# Maturing an Antibody Against a MoaD/ThiS-Family Protein, One Design at a Time

An arginine on a strand gives this site much of its character: a fixed positive charge beside greasy and glycine-rich loops, inviting an acidic partner. It belongs to a MoaD/ThiS family protein from Saprospiraceae, a relative of small sulfur carriers with a ubiquitin-like fold. The binder is an antibody Fv, a heavy and a light variable domain. Every structure and every binding outcome below was computed, not measured.

Target sequence: MITIFIPTPLRRFTSDKSSVIVAARNVTEAIRQLITSHPSLSPYIYDESELIRKHVRIYLGEEDIREKQGTDTLLKDGDELSIIPAIAGGSGLVN

Starting design: VH: QVHLEESGGGLVKPGGSLRLSCVASGFTFSKSVMSWIRQAPGKGLEWLSYIGKTDSDTSNADSMKGRFTISRDNARSSLYLQVHSLRVEDTAVYYCARLAGNEEDWFSVFEHWGQGTLVTVSS VL: QSALTQPPSASGTPGQRVTISCSGSSSNIGMLGAHWYQQLPGTAPKLLIYSDNKRPSGVPDRFSGSRSGTSASLAISGLRSEDEADYYCAAFDVDLSSTVFGTGTKVTVL

A model of the two together, with the target as the first chain:
Amino acid sequence: MITIFIPTPLRRFTSDKSSVIVAARNVTEAIRQLITSHPSLSPYIYDESELIRKHVRIYLGEEDIREKQGTDTLLKDGDELSIIPAIAGGSGLVN
Amino acid sequence: QVHLEESGGGLVKPGGSLRLSCVASGFTFSKSVMSWIRQAPGKGLEWLSYIGKTDSDTSNADSMKGRFTISRDNARSSLYLQVHSLRVEDTAVYYCARLAGNEEDWFSVFEHWGQGTLVTVSS
Amino acid sequence: QSALTQPPSASGTPGQRVTISCSGSSSNIGMLGAHWYQQLPGTAPKLLIYSDNKRPSGVPDRFSGSRSGTSASLAISGLRSEDEADYYCAAFDVDLSSTVFGTGTKVTVL
């Protein structure tokens, strides 16, 4: 089972949940299962060509999957994925 | 107090080059996403670029293609825009801006702005 | 490349309510909402409204924002002479992976 953490702006599409648990063997399958359960996320994650949008980053733990095998990156039970905007702001100052 | 101060603008002929700088204080610069935005005289705002925490994490407008390079020096709390092959239509005030610093910032909010530096391209 | 559409001007007398429309698309305002910036004459822009209707600290509550579908609106109630400025909406566009700004509205206080 894989935990996928949902960024705050997208939680309105996951019934306000901060995470979703899916069964998946790789990142491609994990995202597909997420969207099957929450179809309203699809336009935010995928472009019209069904590729992950350029501004969307996916982390396995603390590692960007682009530094691994991309969406082919293998997953094991208990792994944690995070969906993070590429242009997320800095730390320390919240208005 | 967050402060951003741009410099390096001035009068330049078409084809010329400038290096714009933005010195930051009052926040942890190395953890902040930064941006350049410009405004031609009497015109609206035009986004140019985002830069993440390192130089390798950039997103650039098509108007920057091949002529402008964004970079940062975290040790000096400084943001840069190297501009080449300047044209008259590049005449503008150039602003540096800090993006807001929390998870809600998926939507790219420019929380703090510098005063701007004027680039005038004229023969 | 794309800009959000705003009326070029709006005006009112002191104490009136002025509204400014901002028209976008499903890839920008419709997807992630809108923000507003105030630019007083001769100054840098200042964040006025973010995430459709939220005010940063220090912005008076006579400024309010809303969004419906792919359009956003800024309202200034109790109009004051110091509100005379240019106002820009902005949104992140997921297809362009970039911020698009509105065309700008000059508010004049009569």

Residues are numbered sequentially along each chain as shown, not by an antibody scheme. The arginine is target Arg57, and in the starting design heavy-chain Asp57 formed a salt bridge with it. Heavy-chain Trp106 lay among target Pro7, Pro9, His55, Val56 and Pro85, while light-chain Asp95 paired with target Arg53. Each design below was compared with the working design, the best found up to that point.

## 1. Heavy-chain D105T, light-chain L32F

Combining heavy-chain D105T (CDR-H3) with light-chain L32F (CDR-L1) gave a better predicted binder, and both substitutions were kept. Leu32 had no settled target contact, whereas Phe32 lay against target Pro9 and Tyr44, plausibly because an aromatic ring suits such neighbors. Position 105 touched nothing before or after. The pose shifted: heavy-chain Glu103 now hydrogen-bonded to the backbone of target Thr8, and Val33 met Ile87, but the Asp57 salt bridge was lost.

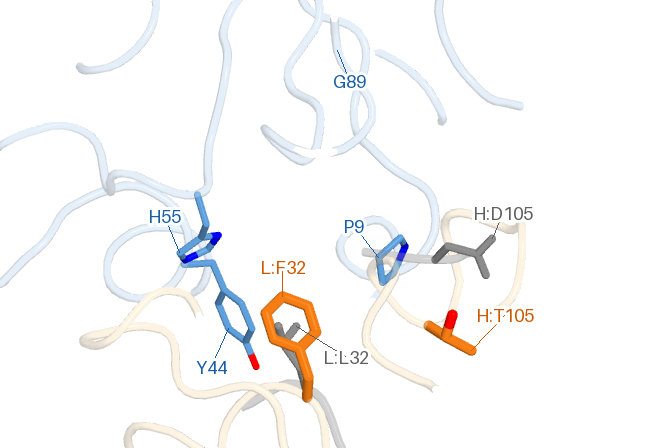
Light-chain L32F and heavy-chain D105T near target Pro9, Tyr44, His55 and Gly89, with old side chains gray, new ones orange and target residues blue. Each close-up shows one of several predicted models, with close polar atoms joined by dashes; the text goes by what most predictions agree on, which may be fewer bonds.

## 2. Heavy-chain S32Y/D55S, light-chain G30D

With heavy-chain S32Y (CDR-H1) and D55S (CDR-H2) plus light-chain G30D (CDR-L1), the modelled interface improved, and all three joined the working design. Neither heavy-chain position had a settled contact in either version, and light-chain residue 30 stayed at the margin of target Tyr44. The gains appeared elsewhere: heavy-chain Asp57 paired with target Arg57 again and with Arg66 as well, and light-chain Phe32 reached Leu10. The contacts do not show which substitution mattered.

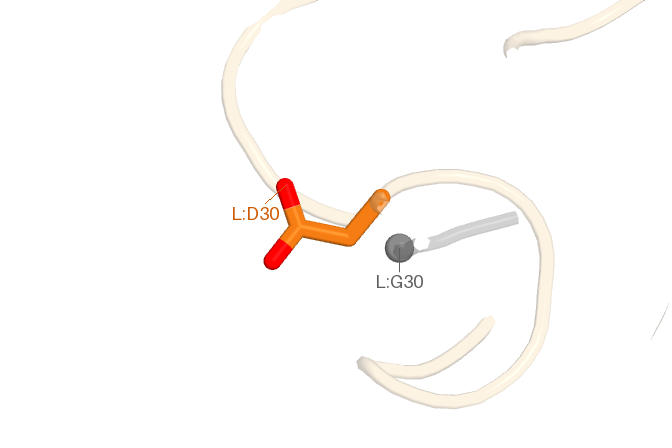
Light-chain G30D, with no target residue close enough to be drawn.

## 3. Heavy-chain D57L/E104S

Heavy-chain D57L (CDR-H2) with E104S (CDR-H3) was a far poorer predicted binder, so the working design stayed as it was. Asp57 had bridged target Arg57 and Arg66, while Glu104 only grazed Thr8 and Pro9. The variant could not be placed reliably, so its new contacts are unknown. A likely reason is that leucine has no charge to offer the two arginines, though E104S may have contributed.

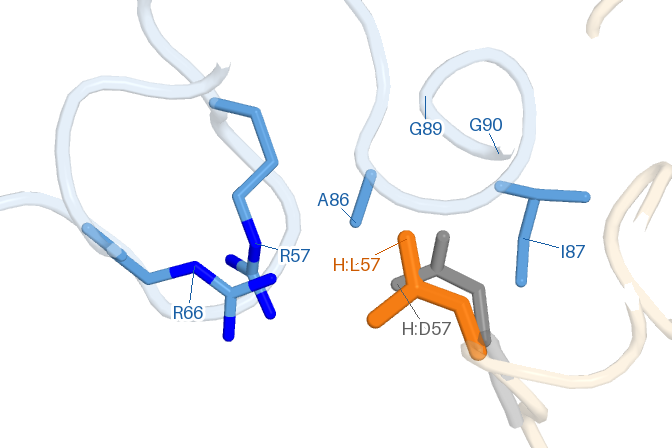
Heavy-chain D57L near target Arg57, Arg66, Ala86, Ile87, Gly89 and Gly90.

## 4. Heavy-chain K53Q, light-chain F32L/N53D

Heavy-chain K53Q (CDR-H2) with light-chain F32L (CDR-L1) and N53D (CDR-L2) was much less likely to bind, by the model, and was set aside. Gln53 did gain a hydrogen bond to the backbone of target Gly90. Leu32, however, kept only Tyr44 of the contacts Phe32 had made with Pro9, Leu10 and Tyr44, perhaps because it is smaller and not aromatic. Light-chain residue 53 touched nothing. The pose also shifted, costing heavy-chain Trp106 its hydrogen bond to target His55.

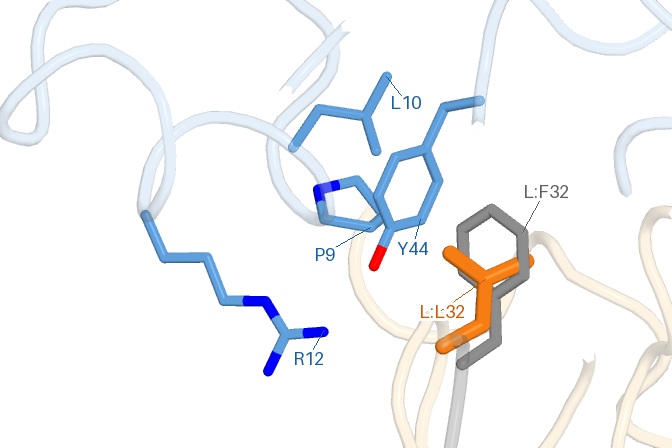
Light-chain F32L near target Pro9, Leu10, Arg12 and Tyr44.

## 5. Heavy-chain V33G, light-chain D95N

Heavy-chain V33G (CDR-H1) together with light-chain D95N (CDR-L3) ranked far lower, leaving the working design unchanged. Val33 had touched target Ile87, and Asp95 had formed a salt bridge with target Arg53. No trustworthy placement of the variant was available. The loss may reflect chemistry removed on both sides: glycine has no side chain to cover Ile87, and asparagine has no charge for Arg53.

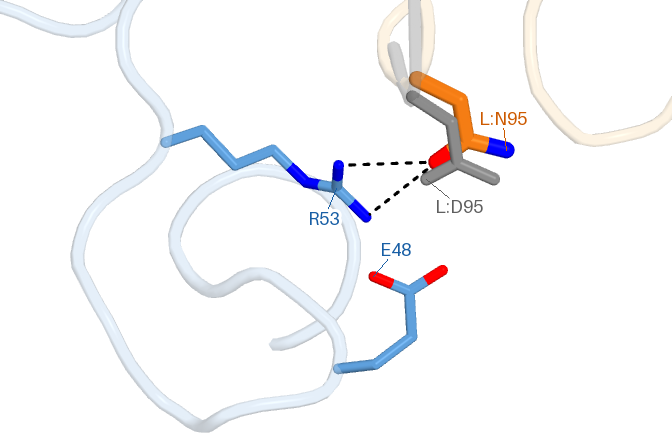
Light-chain D95N near target Glu48 and Arg53.

## 6. Heavy-chain G101L, light-chain S98G

The pair of heavy-chain G101L (CDR-H3) and light-chain S98G (CDR-L3) was computed to be favorable, and both were carried forward. Neither position had a settled target contact before or after. Some contacts even vanished: heavy-chain Phe107 with target Ile87, light-chain Phe32 with Leu10, and light-chain Ser97 with His55. The contacts therefore do not explain the improvement.

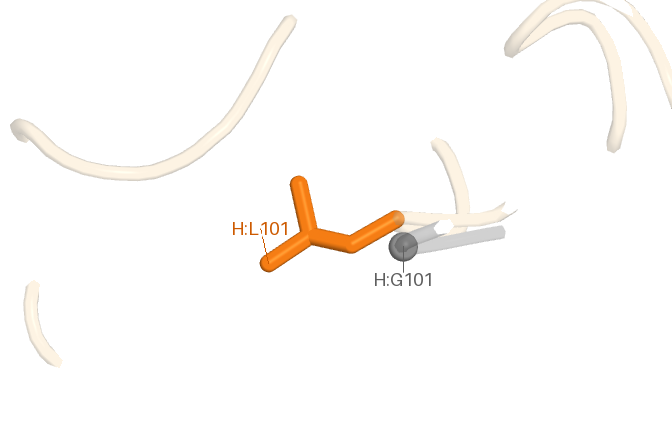
Heavy-chain G101L, with no target residue close enough to be drawn.

## 7. Heavy-chain K53H/E103F

Heavy-chain K53H (CDR-H2) with E103F (CDR-H3) was a poorer predicted binder and was not kept. His53 looked well served, hydrogen-bonding to the backbone of target Gly90 and Ser91 where Lys53 had bonded to Ser91 alone. Glu103 had hydrogen-bonded to Thr8 and lain along Pro7, Thr8 and Pro9; Phe103 turned to Ile84, Pro85, Leu93 and Val94 instead. Phenylalanine's side chain cannot hydrogen-bond to Thr8, which may be the cost.

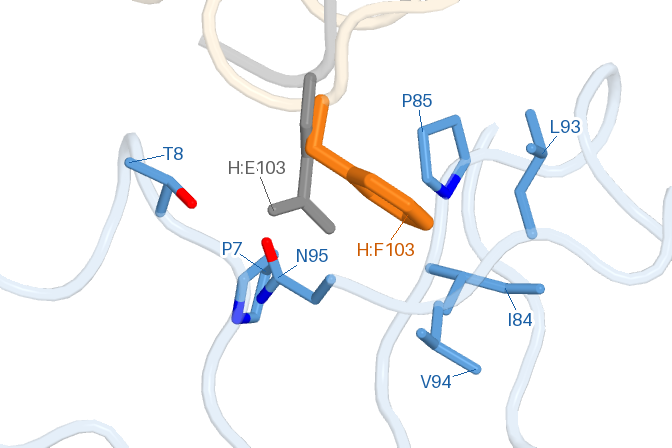
Heavy-chain E103F near target Pro7, Thr8, Ile84, Pro85, Leu93, Val94 and Asn95.

## 8. Heavy-chain D57G/T58S

In CDR-H2, heavy-chain D57G joined with T58S made the modelled interface deteriorate, and the working design stood. Asp57 had held target Arg57 and Arg66 and rested on Ala86; Gly57 made only slight contact with Ile87. Residue 58 had the same marginal contact with Ile87 as threonine or serine. The lost negative charge is the likelier cause, although the two were not tested apart.

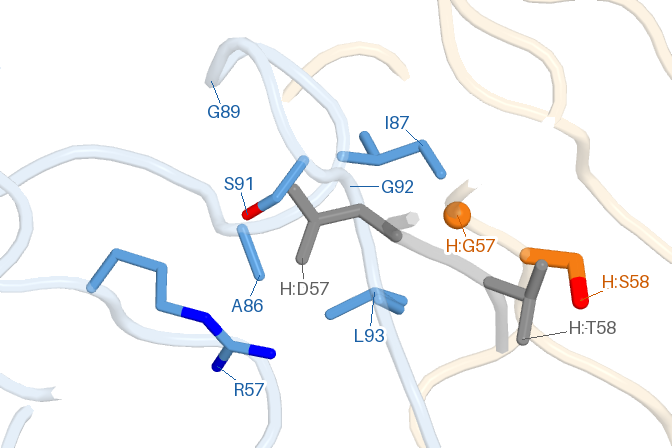
Heavy-chain D57G and T58S near target Arg57, Ala86, Ile87, Gly89, Ser91, Gly92 and Leu93.

## 9. Heavy-chain E103K, light-chain V94I

Heavy-chain E103K (CDR-H3) and light-chain V94I (CDR-L3) were computed to be strongly unfavorable together, and neither was adopted. Glu103 had been hydrogen-bonded to target Thr8 among the prolines. Val94 had made a hydrogen bond through its own backbone to target Arg53 and also touched His55. The variant's pose was too uncertain to read. Lysine reverses the charge at 103, which may upset that spot, but V94I cannot be cleared.

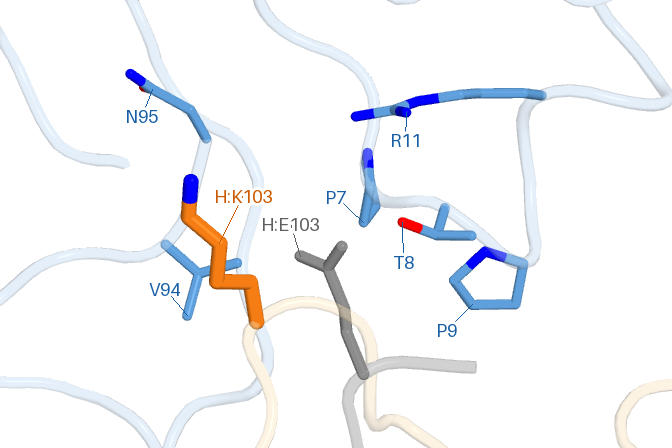
Heavy-chain E103K laid onto the earlier design's pose, near target Pro7, Thr8, Pro9, Arg11, Val94 and Asn95.

## 10. Heavy-chain Y50V/G52R

Heavy-chain Y50V with G52R, both in CDR-H2, ranked far lower, so neither was retained. Val50 still touched target Ile87, as Tyr50 had. Arg52 gained a hydrogen bond to the backbone of Ile87 and contact with Gly89, but it also came close to target Arg57, and two positive charges repel, a plausible penalty. The pose shifted, and heavy-chain Trp106 exchanged Pro7 and its His55 hydrogen bond for Leu10 and Tyr44.

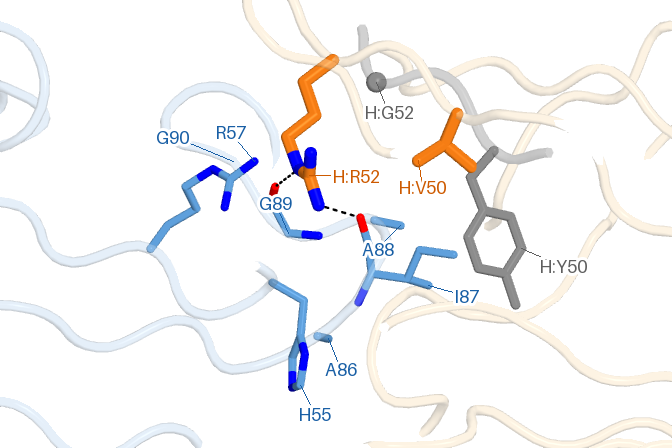
Heavy-chain G52R and Y50V near target His55, Arg57, Ala86, Ile87, Ala88, Gly89 and Gly90.

## 11. Heavy-chain V33S/E103K

Heavy-chain V33S (CDR-H1) with E103K (CDR-H3) was a far poorer predicted binder, and the working design was unchanged. Val33 had lain against target Ile87, and Glu103 had engaged Thr8 between Pro7 and Pro9. Again the variant's position could not be trusted. Serine is smaller and more polar than valine, a weaker match for isoleucine, while lysine again reversed the charge at 103; either or both could be responsible.

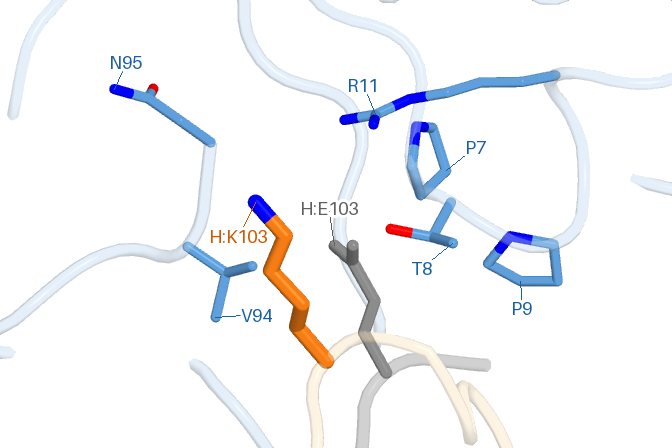
Heavy-chain E103K laid onto the earlier design's pose, near target Pro7, Thr8, Pro9, Arg11, Val94 and Asn95.

## 12. Heavy-chain F107L, light-chain V94A

Heavy-chain F107L (CDR-H3) plus light-chain V94A (CDR-L3) was much less likely to bind, by the model, and was dropped. Leu107 kept target Pro85 and Ala88 and added Ile87, so its contacts reveal no loss. Ala94 still touched Arg53 but gave up His55 and the backbone hydrogen bond to Arg53. Alanine's smaller side chain may cover too little here, though the loss of phenylalanine at 107 could matter too.

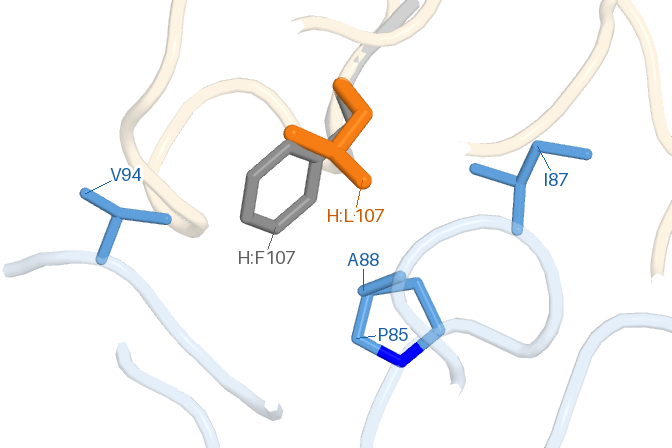
Heavy-chain F107L near target Pro85, Ile87, Ala88 and Val94.

## 13. Heavy-chain I51L, light-chain F92R/S97V

Heavy-chain I51L (CDR-H2) with light-chain F92R and S97V (both CDR-L3) made the modelled interface deteriorate badly, and none was kept. Leu51 lost a marginal contact with target Ile87. Phe92 had rested on His55, which Arg92 only skimmed, while Val97 made firmer contact with Lys54 and His55. A positive charge near target Lys54 and Arg53 is a plausible handicap. Farther away, heavy-chain Asp57 lost Arg66 and Trp106 lost its His55 hydrogen bond.

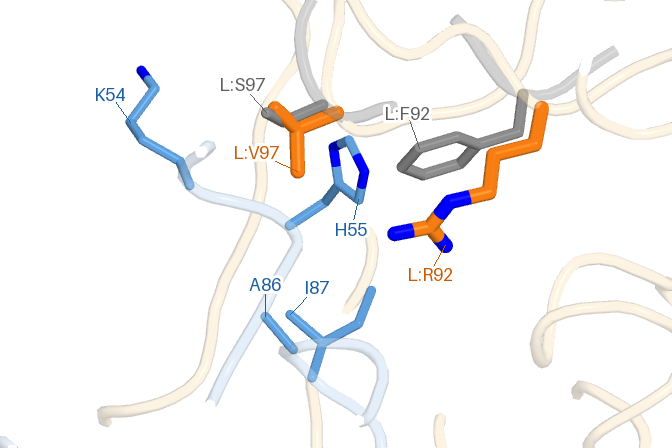
Light-chain S97V and F92R near target Lys54, His55, Ala86 and Ile87.

## 14. Heavy-chain G52R/E103F, light-chain S97E

Heavy-chain G52R (CDR-H2) and E103F (CDR-H3) with light-chain S97E (CDR-L3) ranked far lower, and the working design held. Arg52 bonded to the backbone of target Ala86 but sat near the like charge of Arg57. Phe103 left Thr8 for Pro85 and Ala88. Glu97 touched Lys54, an apparently suitable partner by charge. The pose shifted and Trp106 lost His55 entirely. Repulsion at Arg57 may have hurt, but three changes came together.

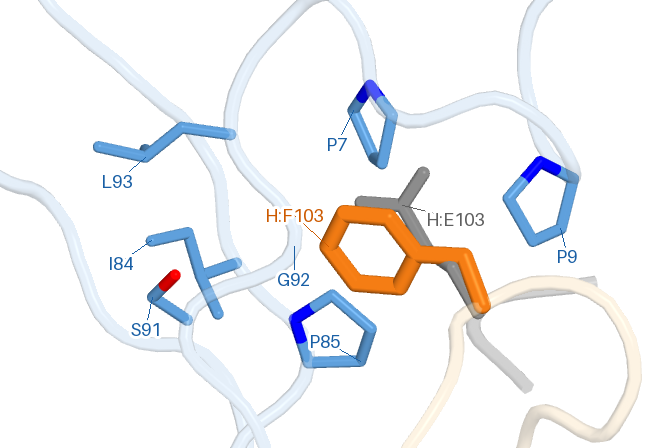
Heavy-chain E103F near target Pro7, Pro9, Ile84, Pro85, Ser91, Gly92 and Leu93.

## 15. Heavy-chain W106M, light-chain F32I

Replacing two aromatics, heavy-chain W106M (CDR-H3) and light-chain F32I (CDR-L1), was computed to be strongly unfavorable, and both originals stayed. Trp106 had spanned target Pro7, Pro9, His55, Ile84 and Pro85, with a hydrogen bond to His55. Met106 kept Pro9 and Pro85 and added Tyr44, but lost the rest. Ile32 kept Tyr44 and lost Pro9. The likely reason is the loss of broad aromatic surface, with the shares undetermined.

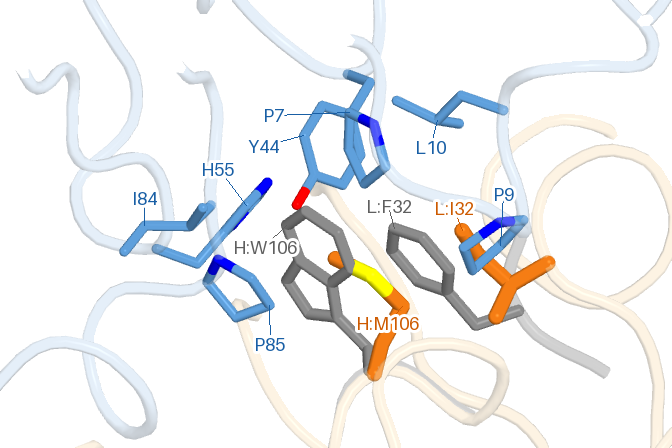
Heavy-chain W106M and light-chain F32I near target Pro7, Pro9, Leu10, Tyr44, His55, Ile84 and Pro85.

## 16. Light-chain D30K/M31Y

Light-chain D30K with M31Y, neighbors in CDR-L1, was a better predicted binder, and both entered the working design. Residue 30 remained marginal to target Arg12 and Tyr44 as either aspartate or lysine. Met31 and Tyr31 both lay on Pro43 and Tyr44, but the backbone hydrogen bonds from residue 31 to Arg12 and Tyr44 disappeared. Tyrosine's aromatic ring may suit proline and tyrosine better than methionine did; the contacts alone do not settle it.

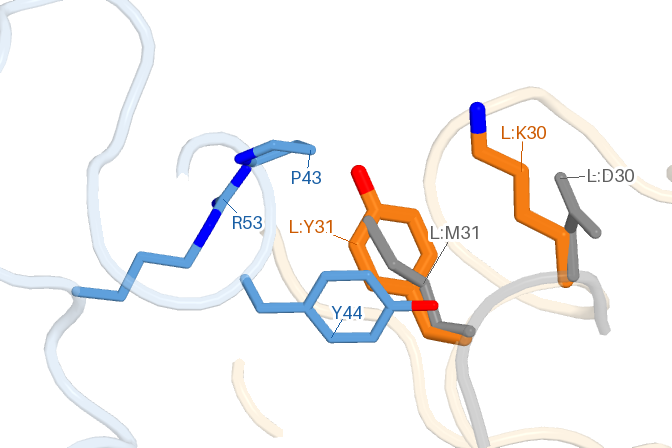
Light-chain M31Y and D30K near target Pro43, Tyr44 and Arg53.

## 17. Heavy-chain T58K/E103D

Heavy-chain T58K (CDR-H2) with E103D (CDR-H3) was much less likely to bind, by the model, and was rejected. Asp103 kept the hydrogen bonds to target Thr8, including the one to its backbone, but lost the contact Glu103 had made along Pro7, Thr8 and Pro9. Lys58 gave up a marginal contact with Ile87. Aspartate is one carbon shorter, which may explain the missing coverage, though T58K could share the blame.

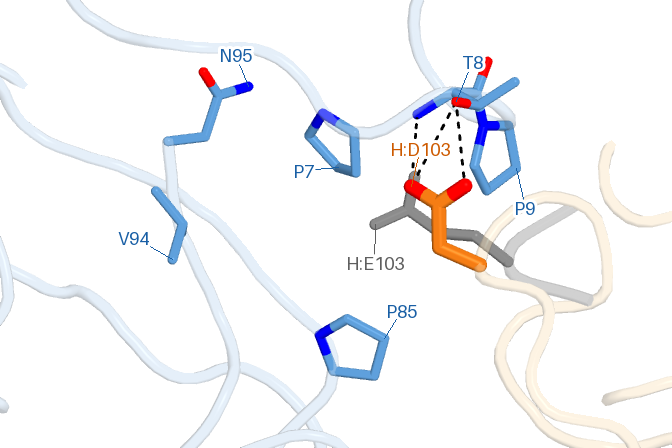
Heavy-chain E103D near target Pro7, Thr8, Pro9, Pro85, Val94 and Asn95.

## 18. Heavy-chain F107V, light-chain Y31V/L96V

Heavy-chain F107V (CDR-H3) with light-chain Y31V (CDR-L1) and L96V (CDR-L3) ranked far lower, and the working design was left intact. Val107 kept target Ile87 and Ala88 but lost Pro85. Val31 exchanged Pro43 for Pro9 and Phe13 while keeping Tyr44. Residue 96 touched nothing in either form. The pose shifted, and heavy-chain Glu103 lost its Thr8 hydrogen bonds. Smaller, non-aromatic side chains at 107 and 31 are a plausible cause.

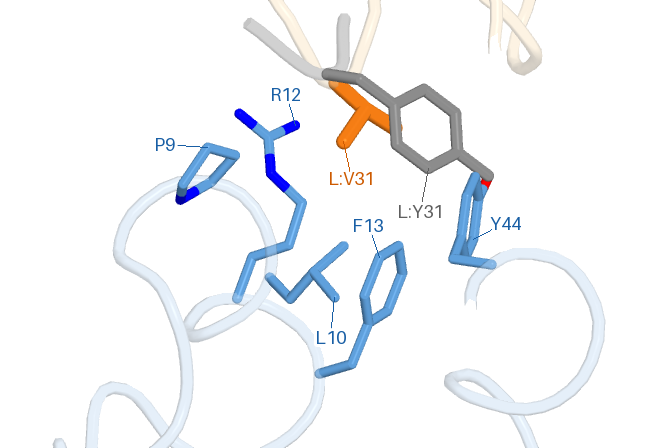
Light-chain Y31V, with the old binder laid onto the new pose, near target Pro9, Leu10, Arg12, Phe13 and Tyr44.

## The Best Design

The overall best was the working design from Design 16, predicted to be a far better binder than the start. It carried heavy-chain S32Y/D55S/G101L/D105T and light-chain G30K/M31Y/L32F/S98G.

Final design: VH: QVHLEESGGGLVKPGGSLRLSCVASGFTFSKYVMSWIRQAPGKGLEWLSYIGKTSSDTSNADSMKGRFTISRDNARSSLYLQVHSLRVEDTAVYYCARLALNEETWFSVFEHWGQGTLVTVSS VL: QSALTQPPSASGTPGQRVTISCSGSSSNIKYFGAHWYQQLPGTAPKLLIYSDNKRPSGVPDRFSGSRSGTSASLAISGLRSEDEADYYCAAFDVDLSGTVFGTGTKVTVL

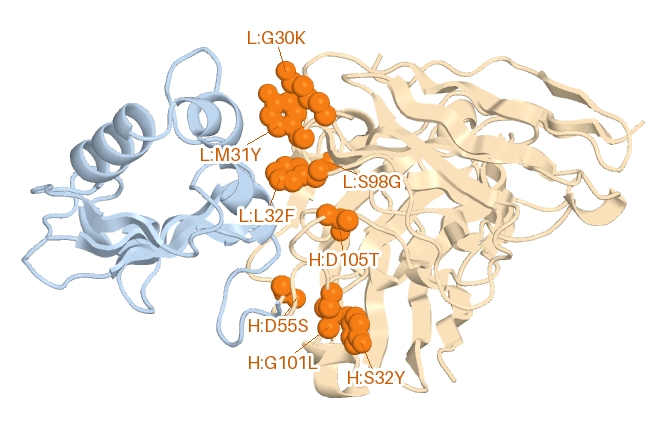
The whole final complex, with the target pale blue, the binder pale orange and the side chains that differ from the start shown as orange spheres.

## What This Target Wants From a Binder

The predictions favored acid where the target is basic. Heavy-chain Asp57 faced Arg57 and Arg66, and both uncharged replacements ranked lower; light-chain Asp95 faced Arg53, and its one replacement did too. Heavy-chain Glu103 appeared to need both its hydrogen bonds to Thr8 and its reach along the prolines, since phenylalanine, lysine and aspartate all accompanied losses.

They also favored aromatic side chains over the greasy surface: heavy-chain Trp106 by Pro7, Pro9 and His55, Phe107 by Pro85 and Ala88, and light-chain Tyr31 and Phe32 by Pro43, Tyr44 and Pro9, with Phe92 on His55. Compact valine looked suitable at heavy-chain 33 against Ile87 and at light-chain 94 beside Arg53 and His55.

The features to avoid were arginine at heavy-chain 52, near Arg57, and smaller or non-aromatic replacements at the aromatic positions. Doubt remains throughout, because every substitution was tested in company. Several improvements also included changes at positions without settled contacts, such as heavy-chain 101 and light-chain 98, a reminder that contacts explain only part of a prediction.